# Nanobody replacements against the Inhibitor I9 domain of subtilisin-like protease 10

The target is the Inhibitor I9 domain of subtilisin-like protease 10 from Arthroderma otae.

Target sequence: SYIVVLKNDISSDDFKSHVAWATGVHNANVAKRDVPLAGMQRTFEMDIFKGYSGAFDRATLDDLLKNEQVDYIEPDRM

Starting nanobody, numbered sequentially along the chain: QVQLVESGGGLVQAGGSLRLSCAVSGRIPSRSTLGWFRQAPGKEREFVATIRTSDGATLYADSVKGRFTISRDTAKNMVFLQMNSLKIEDTALYYCAVLLLYDPDLLRDPEAYDYWGQGTQVTVSS

Every structure and outcome here is a computed prediction, with nothing measured in a lab.

## Y to V at position 102

In CDR3, the binder's Y102 makes a backbone-to-backbone hydrogen bond with target I73. Can valine take its place?

The candidate ranks worse than the starting design, which remains the template. No reliable pose emerges, and the old backbone contact does not explain why the side chain matters.

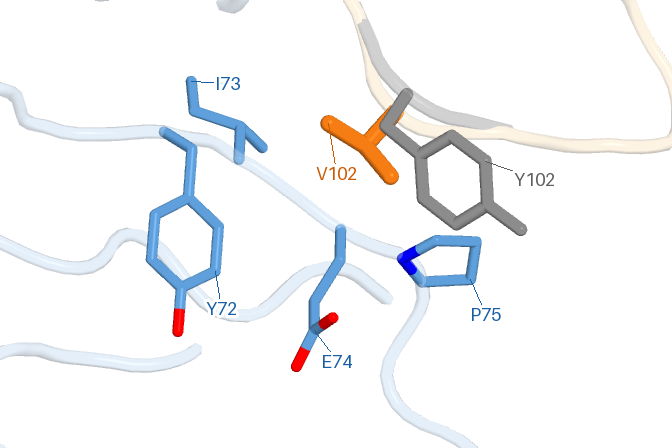
Y to V at 102 near target Y72, I73, E74 and P75, with the old side chain gray, the new one orange and target residues blue. Here and below, any dashes link polar atoms that lie close in one sampled model; a bond that most other predictions lack is treated as absent in the text.

## L to F at position 101

The binder's L101, in CDR3, nestles among target Y2, R58, L61, L65 and I73. How does phenylalanine fare there?

It is inferior by the score. F101 misses L61, and binder R27 and Y102 lose their hydrogen bonds to the target backbone. The rigid ring probably fits this largely hydrophobic patch less well than leucine.

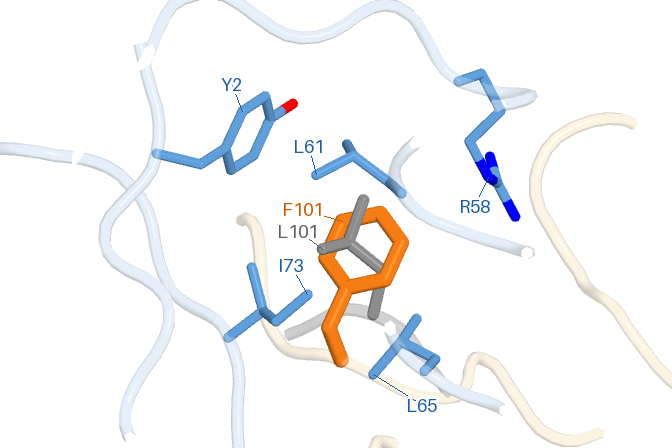
L to F at 101, with target Y2, R58, L61, L65 and I73.

## R to P at position 27 and P to E at position 29

In CDR1, R27 hydrogen-bonds to the backbone of target L65 and rests against E68, while P29 lies against L65. What if they become proline and glutamate?

The pair ranks far worse, with no dependable pose. Proline cannot donate arginine's hydrogen bond, and glutamate would put charge beside a leucine, so either could be responsible.

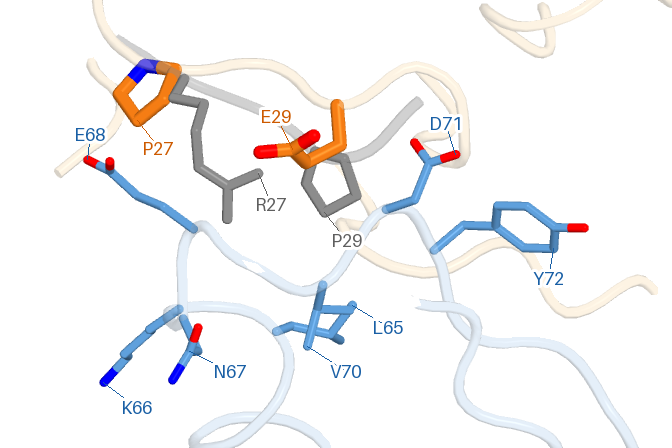
R to P at 27 and P to E at 29, overlaid on the earlier pose near target L65 to E68 and V70 to Y72.

## L to P at position 101

Can proline stand in for the binder's L101 against target Y2, R58, L61, L65 and I73?

This replacement is predicted to diminish binding greatly, and the pose becomes uncertain. Proline likely reaches too little of the patch and may also distort the loop.

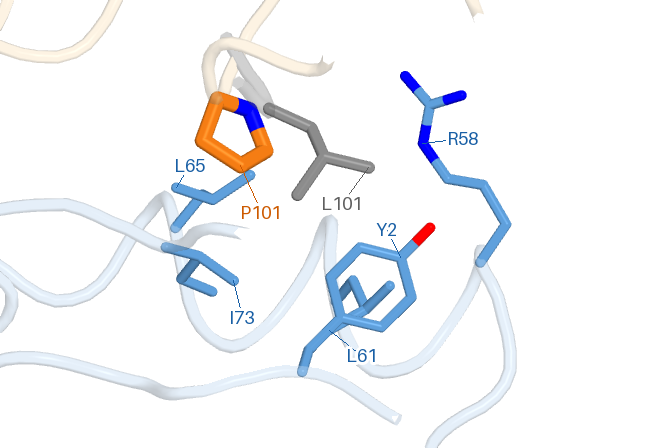
L to P at 101, overlaid on the earlier pose with target Y2, R58, L61, L65 and I73.

## L to F at position 99

L99 in CDR3 only grazes target R58. What does phenylalanine do here?

The candidate ranks far below the template and has no trustworthy pose. So slight a contact cannot explain this, though the ring may crowd the binder's own loop.

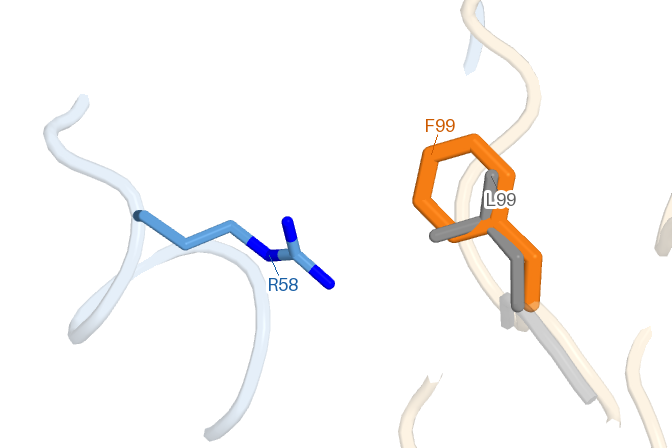
L to F at 99, with target R58.

## P to R at position 29 and L to K at position 101

The binder's P29 and L101 both touch target L65, and L101 also meets Y2, R58, L61 and I73. How do arginine and lysine compare?

Together they are far inferior by the score, and no placement is convincing. Positive charges probably suit these nonpolar contacts poorly, especially near target R58, but the two effects cannot be separated.

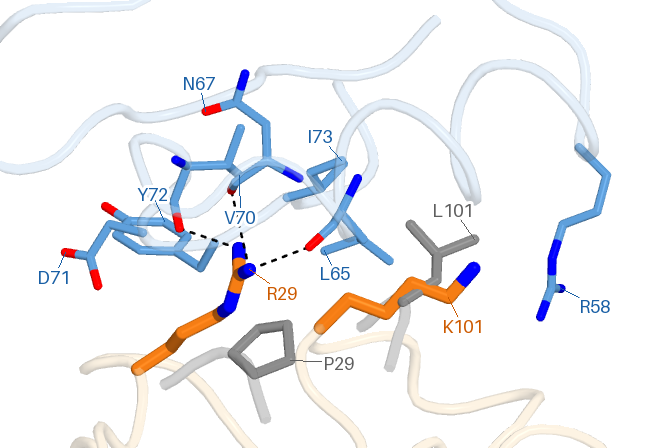
P to R at 29 and L to K at 101, with target R58, L65, N67 and V70 to I73.

## S to V at position 30

S30 in CDR1 pairs its backbone with that of target D71 and also hydrogen-bonds to both the backbone and side chain of that residue. What happens with valine?

Predicted binding falls sharply, leaving no reliable pose. The likely cause is the loss of serine's hydroxyl, which leaves a nonpolar branch facing an acidic residue.

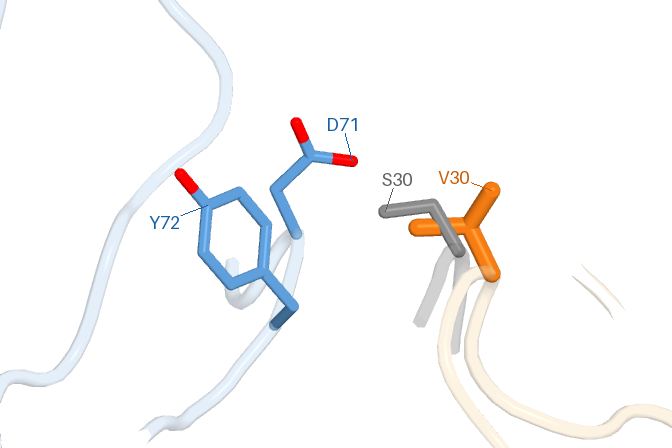
S to V at 30, with target D71 and Y72.

## R to L at position 31 and D to S at position 114

R31 in CDR1 lies against target Y72, hydrogen-bonds to it and forms a salt bridge with E74. D114 in CDR3 forms a salt bridge with target R58 but sits near the like-charged D62. What comes of leucine and serine?

The candidate ranks worse. L31 keeps only the packing on Y72, and S114 hardly reaches R58 or D62. Binder R27, L101 and D103 also lose contact with target E68, L61 and Y2, respectively. The missing salt bridges may matter, but neither replacement is isolated.

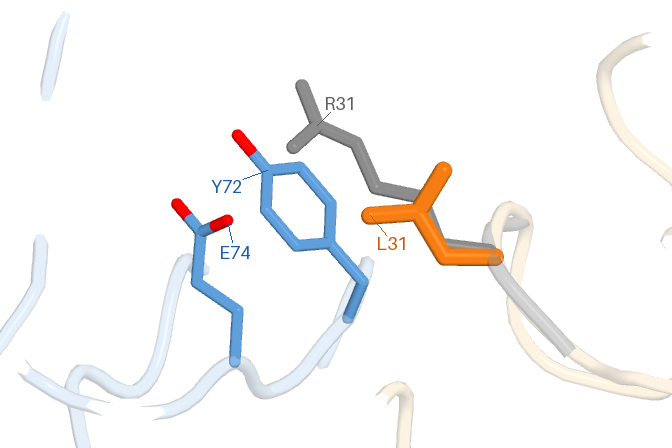
R to L at 31, with target Y72 and E74.

## Y to N at position 102

The binder's Y102 holds target I73 through its backbone alone. How does asparagine do?

It ranks better, and this candidate becomes the template. N102 keeps the backbone bond while also touching and hydrogen-bonding to target E74. Its amide seems to suit this acidic neighbor, offering a bond that tyrosine does not make here and valine's side chain cannot.

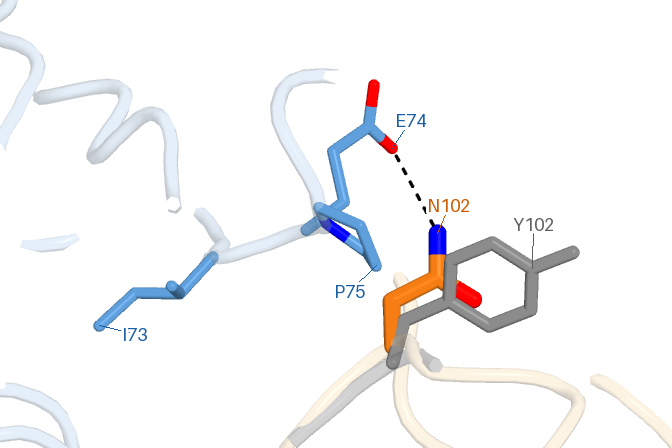
Y to N at 102, with target I73, E74 and P75.

## D to F at position 103

In the new template, D103 of CDR3 hydrogen-bonds to target Y2, rests on P75 and forms a salt bridge with R77. Can phenylalanine serve instead?

The result is far inferior by the score, with the pose unresolved. A bulky nonpolar ring can supply neither polar interaction, which probably accounts for the drop.

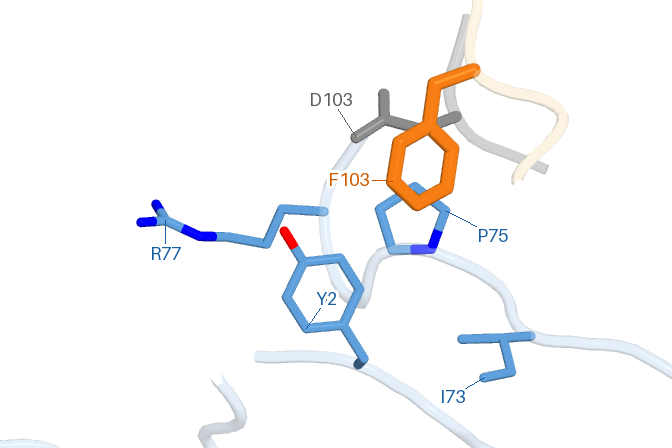
D to F at 103, with target Y2, I73, P75 and R77.

## D to N at position 114

The binder's D114 lies between an attractive partner, target R58, and a repulsive one, D62. What follows from neutral asparagine?

The replacement is predicted to boost binding and joins N102 in the template. N114 gives up the salt bridge and hydrogen-bonds to D62. Turning repulsion into a bond apparently outweighs that loss. The earlier serine made no such bond, although it came with another replacement.

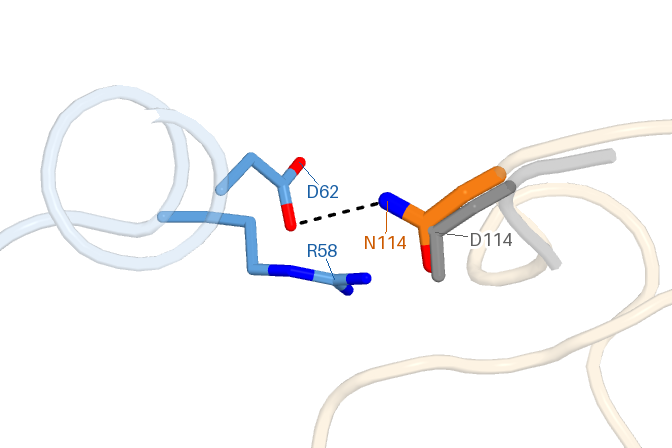
D to N at 114, with target R58 and D62.

## R to S at position 31 and L to N at position 106

The binder's R31 engages target Y72 and E74, while L106 in CDR3 just brushes R58. How do serine and asparagine fare?

They rank far worse. S31 retains only the packing on Y72, and N106 still barely meets R58. Binder R27 gains a hydrogen bond to the backbone of target N67, but L101 leaves R58 and N102 loses its bonds to I73 and E74. Either replacement might be unsettling CDR3.

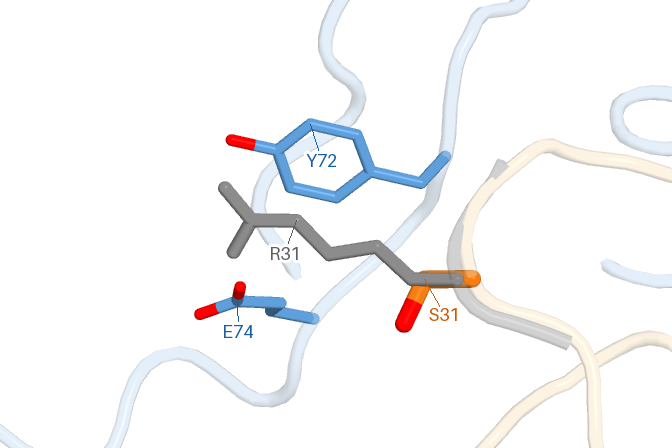
R to S at 31, with target Y72 and E74.

## S to R at position 30 and R to F at position 31

The binder's S30 bonds to target D71, and R31 to Y72 and E74. What if arginine takes position 30 and phenylalanine position 31?

This candidate is inferior to the template. R30 keeps the backbone pairing and forms a salt bridge with D71, but loses serine's other hydrogen bonds. F31 only packs against Y72, and binder D103 loses its bond to target Y2. The new salt bridge seems not to cover the combined losses.

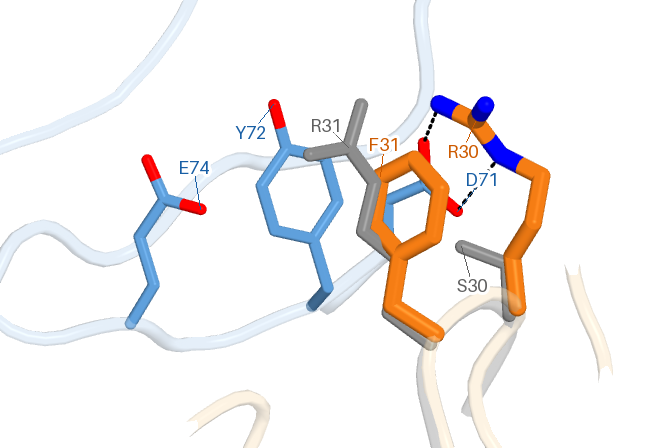
S to R at 30 and R to F at 31, with target D71, Y72 and E74.

## L to W at position 99

Where the binder's L99 skims target R58, what is the effect of tryptophan?

Binding is predicted to diminish greatly, and no credible pose appears. With phenylalanine faring similarly, this position may lack room for an aromatic ring.

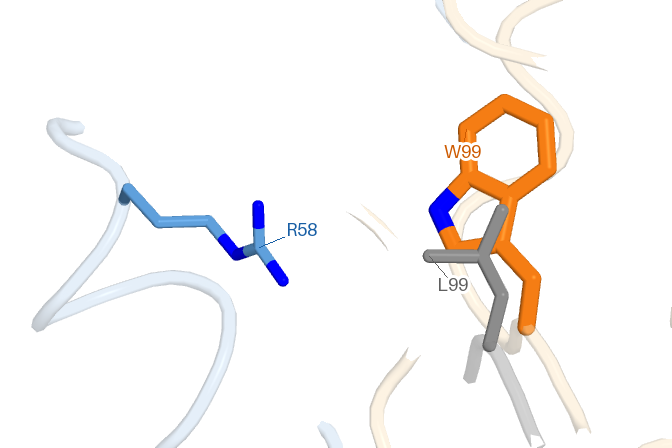
L to W at 99, with target R58.

## L to R at position 100

L100 in CDR3 sits against target L65. How does arginine behave there?

It ranks far worse, and the pose shifts. R100 still touches L65, hydrogen-bonds to the backbones of target L65, V70 and D71, and pairs its own backbone with I73. Binder Q1 gains a bond to target K7, and L106 settles against R58. However, binder R27 loses its hold on L65, E68 and V70. The new arginine appears to compete for R27's site, so added contacts need not mean a better fit.

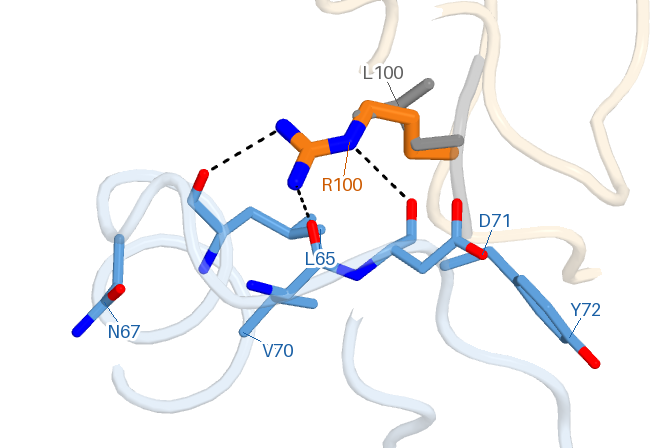
L to R at 100, with the old binder overlaid on the new pose near target L65, N67 and V70 to Y72.

## R to N at position 31

The binder's R31 packs and hydrogen-bonds with target Y72 and pairs its charge with E74. What does asparagine alone do?

The candidate is far inferior by the score. N31 keeps only the packing, and binder R27 loses its bond to the backbone of target L65. Every replacement at 31 drops the polar contacts, and this isolated one suggests that arginine's reach and charge matter.

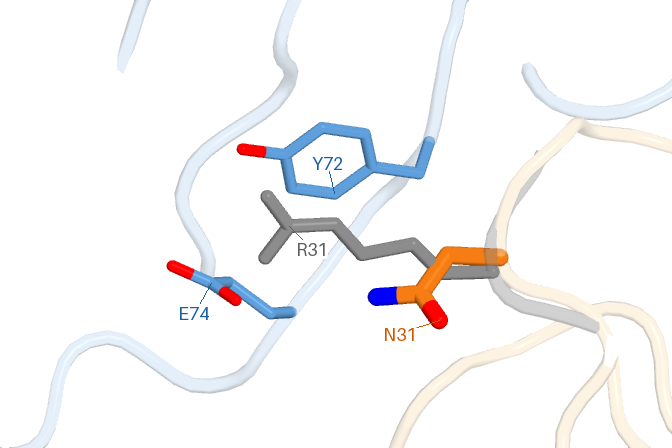
R to N at 31, with target Y72 and E74.

## S to G at position 54 and D to N at position 109

Neither S54 in CDR2 nor D109 in CDR3 makes steady contact with the target. What happens with glycine and asparagine?

The pair ranks better, and both enter the template. Neither new residue touches the target steadily, so contacts do not explain the gain, and neither can take sole credit.

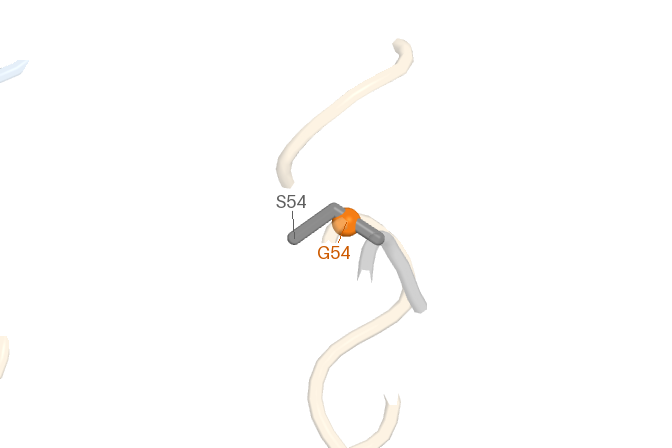
S to G at 54, with no target residue close enough to be drawn.

## What does this target want from a binder?

The best design carries G54, N102, N109 and N114. It ranks far better than the start and has a confidently predicted interface.

Final sequence: QVQLVESGGGLVQAGGSLRLSCAVSGRIPSRSTLGWFRQAPGKEREFVATIRTGDGATLYADSVKGRFTISRDTAKNMVFLQMNSLKIEDTALYYCAVLLLNDPDLLRNPEAYNYWGQGTQVTVSS

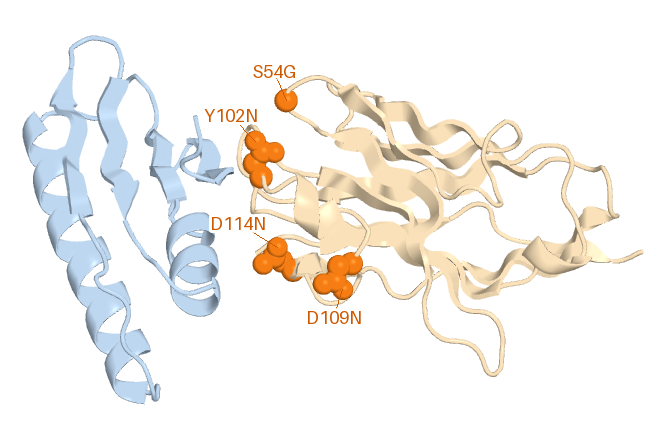
The final complex, with the target pale blue, the binder pale orange and side chains that differ from the start as orange spheres.

In CDR3, the predictions favor leucine at 101 against target Y2, R58, L61, L65 and I73, with L100 also on L65. Around that core they favor polar residues matched to their neighbors: N102 for target I73's backbone and E74, D103 for Y2, and N114 for D62. The binder's A112 adds a backbone hydrogen bond to target R58.

In CDR1, they favor the small hydroxyl-bearing S30 at target D71 and the long, positive R31 at Y72 and E74. Binder R27, which bonds to the backbone of target L65, N67 and V70, and P29, which lies on L65, also look worth keeping, though both are replaced only in pairs.

The predictions argue against aromatic rings at binder positions 99, 101 and 103, proline at 101, valine at 30 or 102, arginine at 100, and a negative charge facing target D62.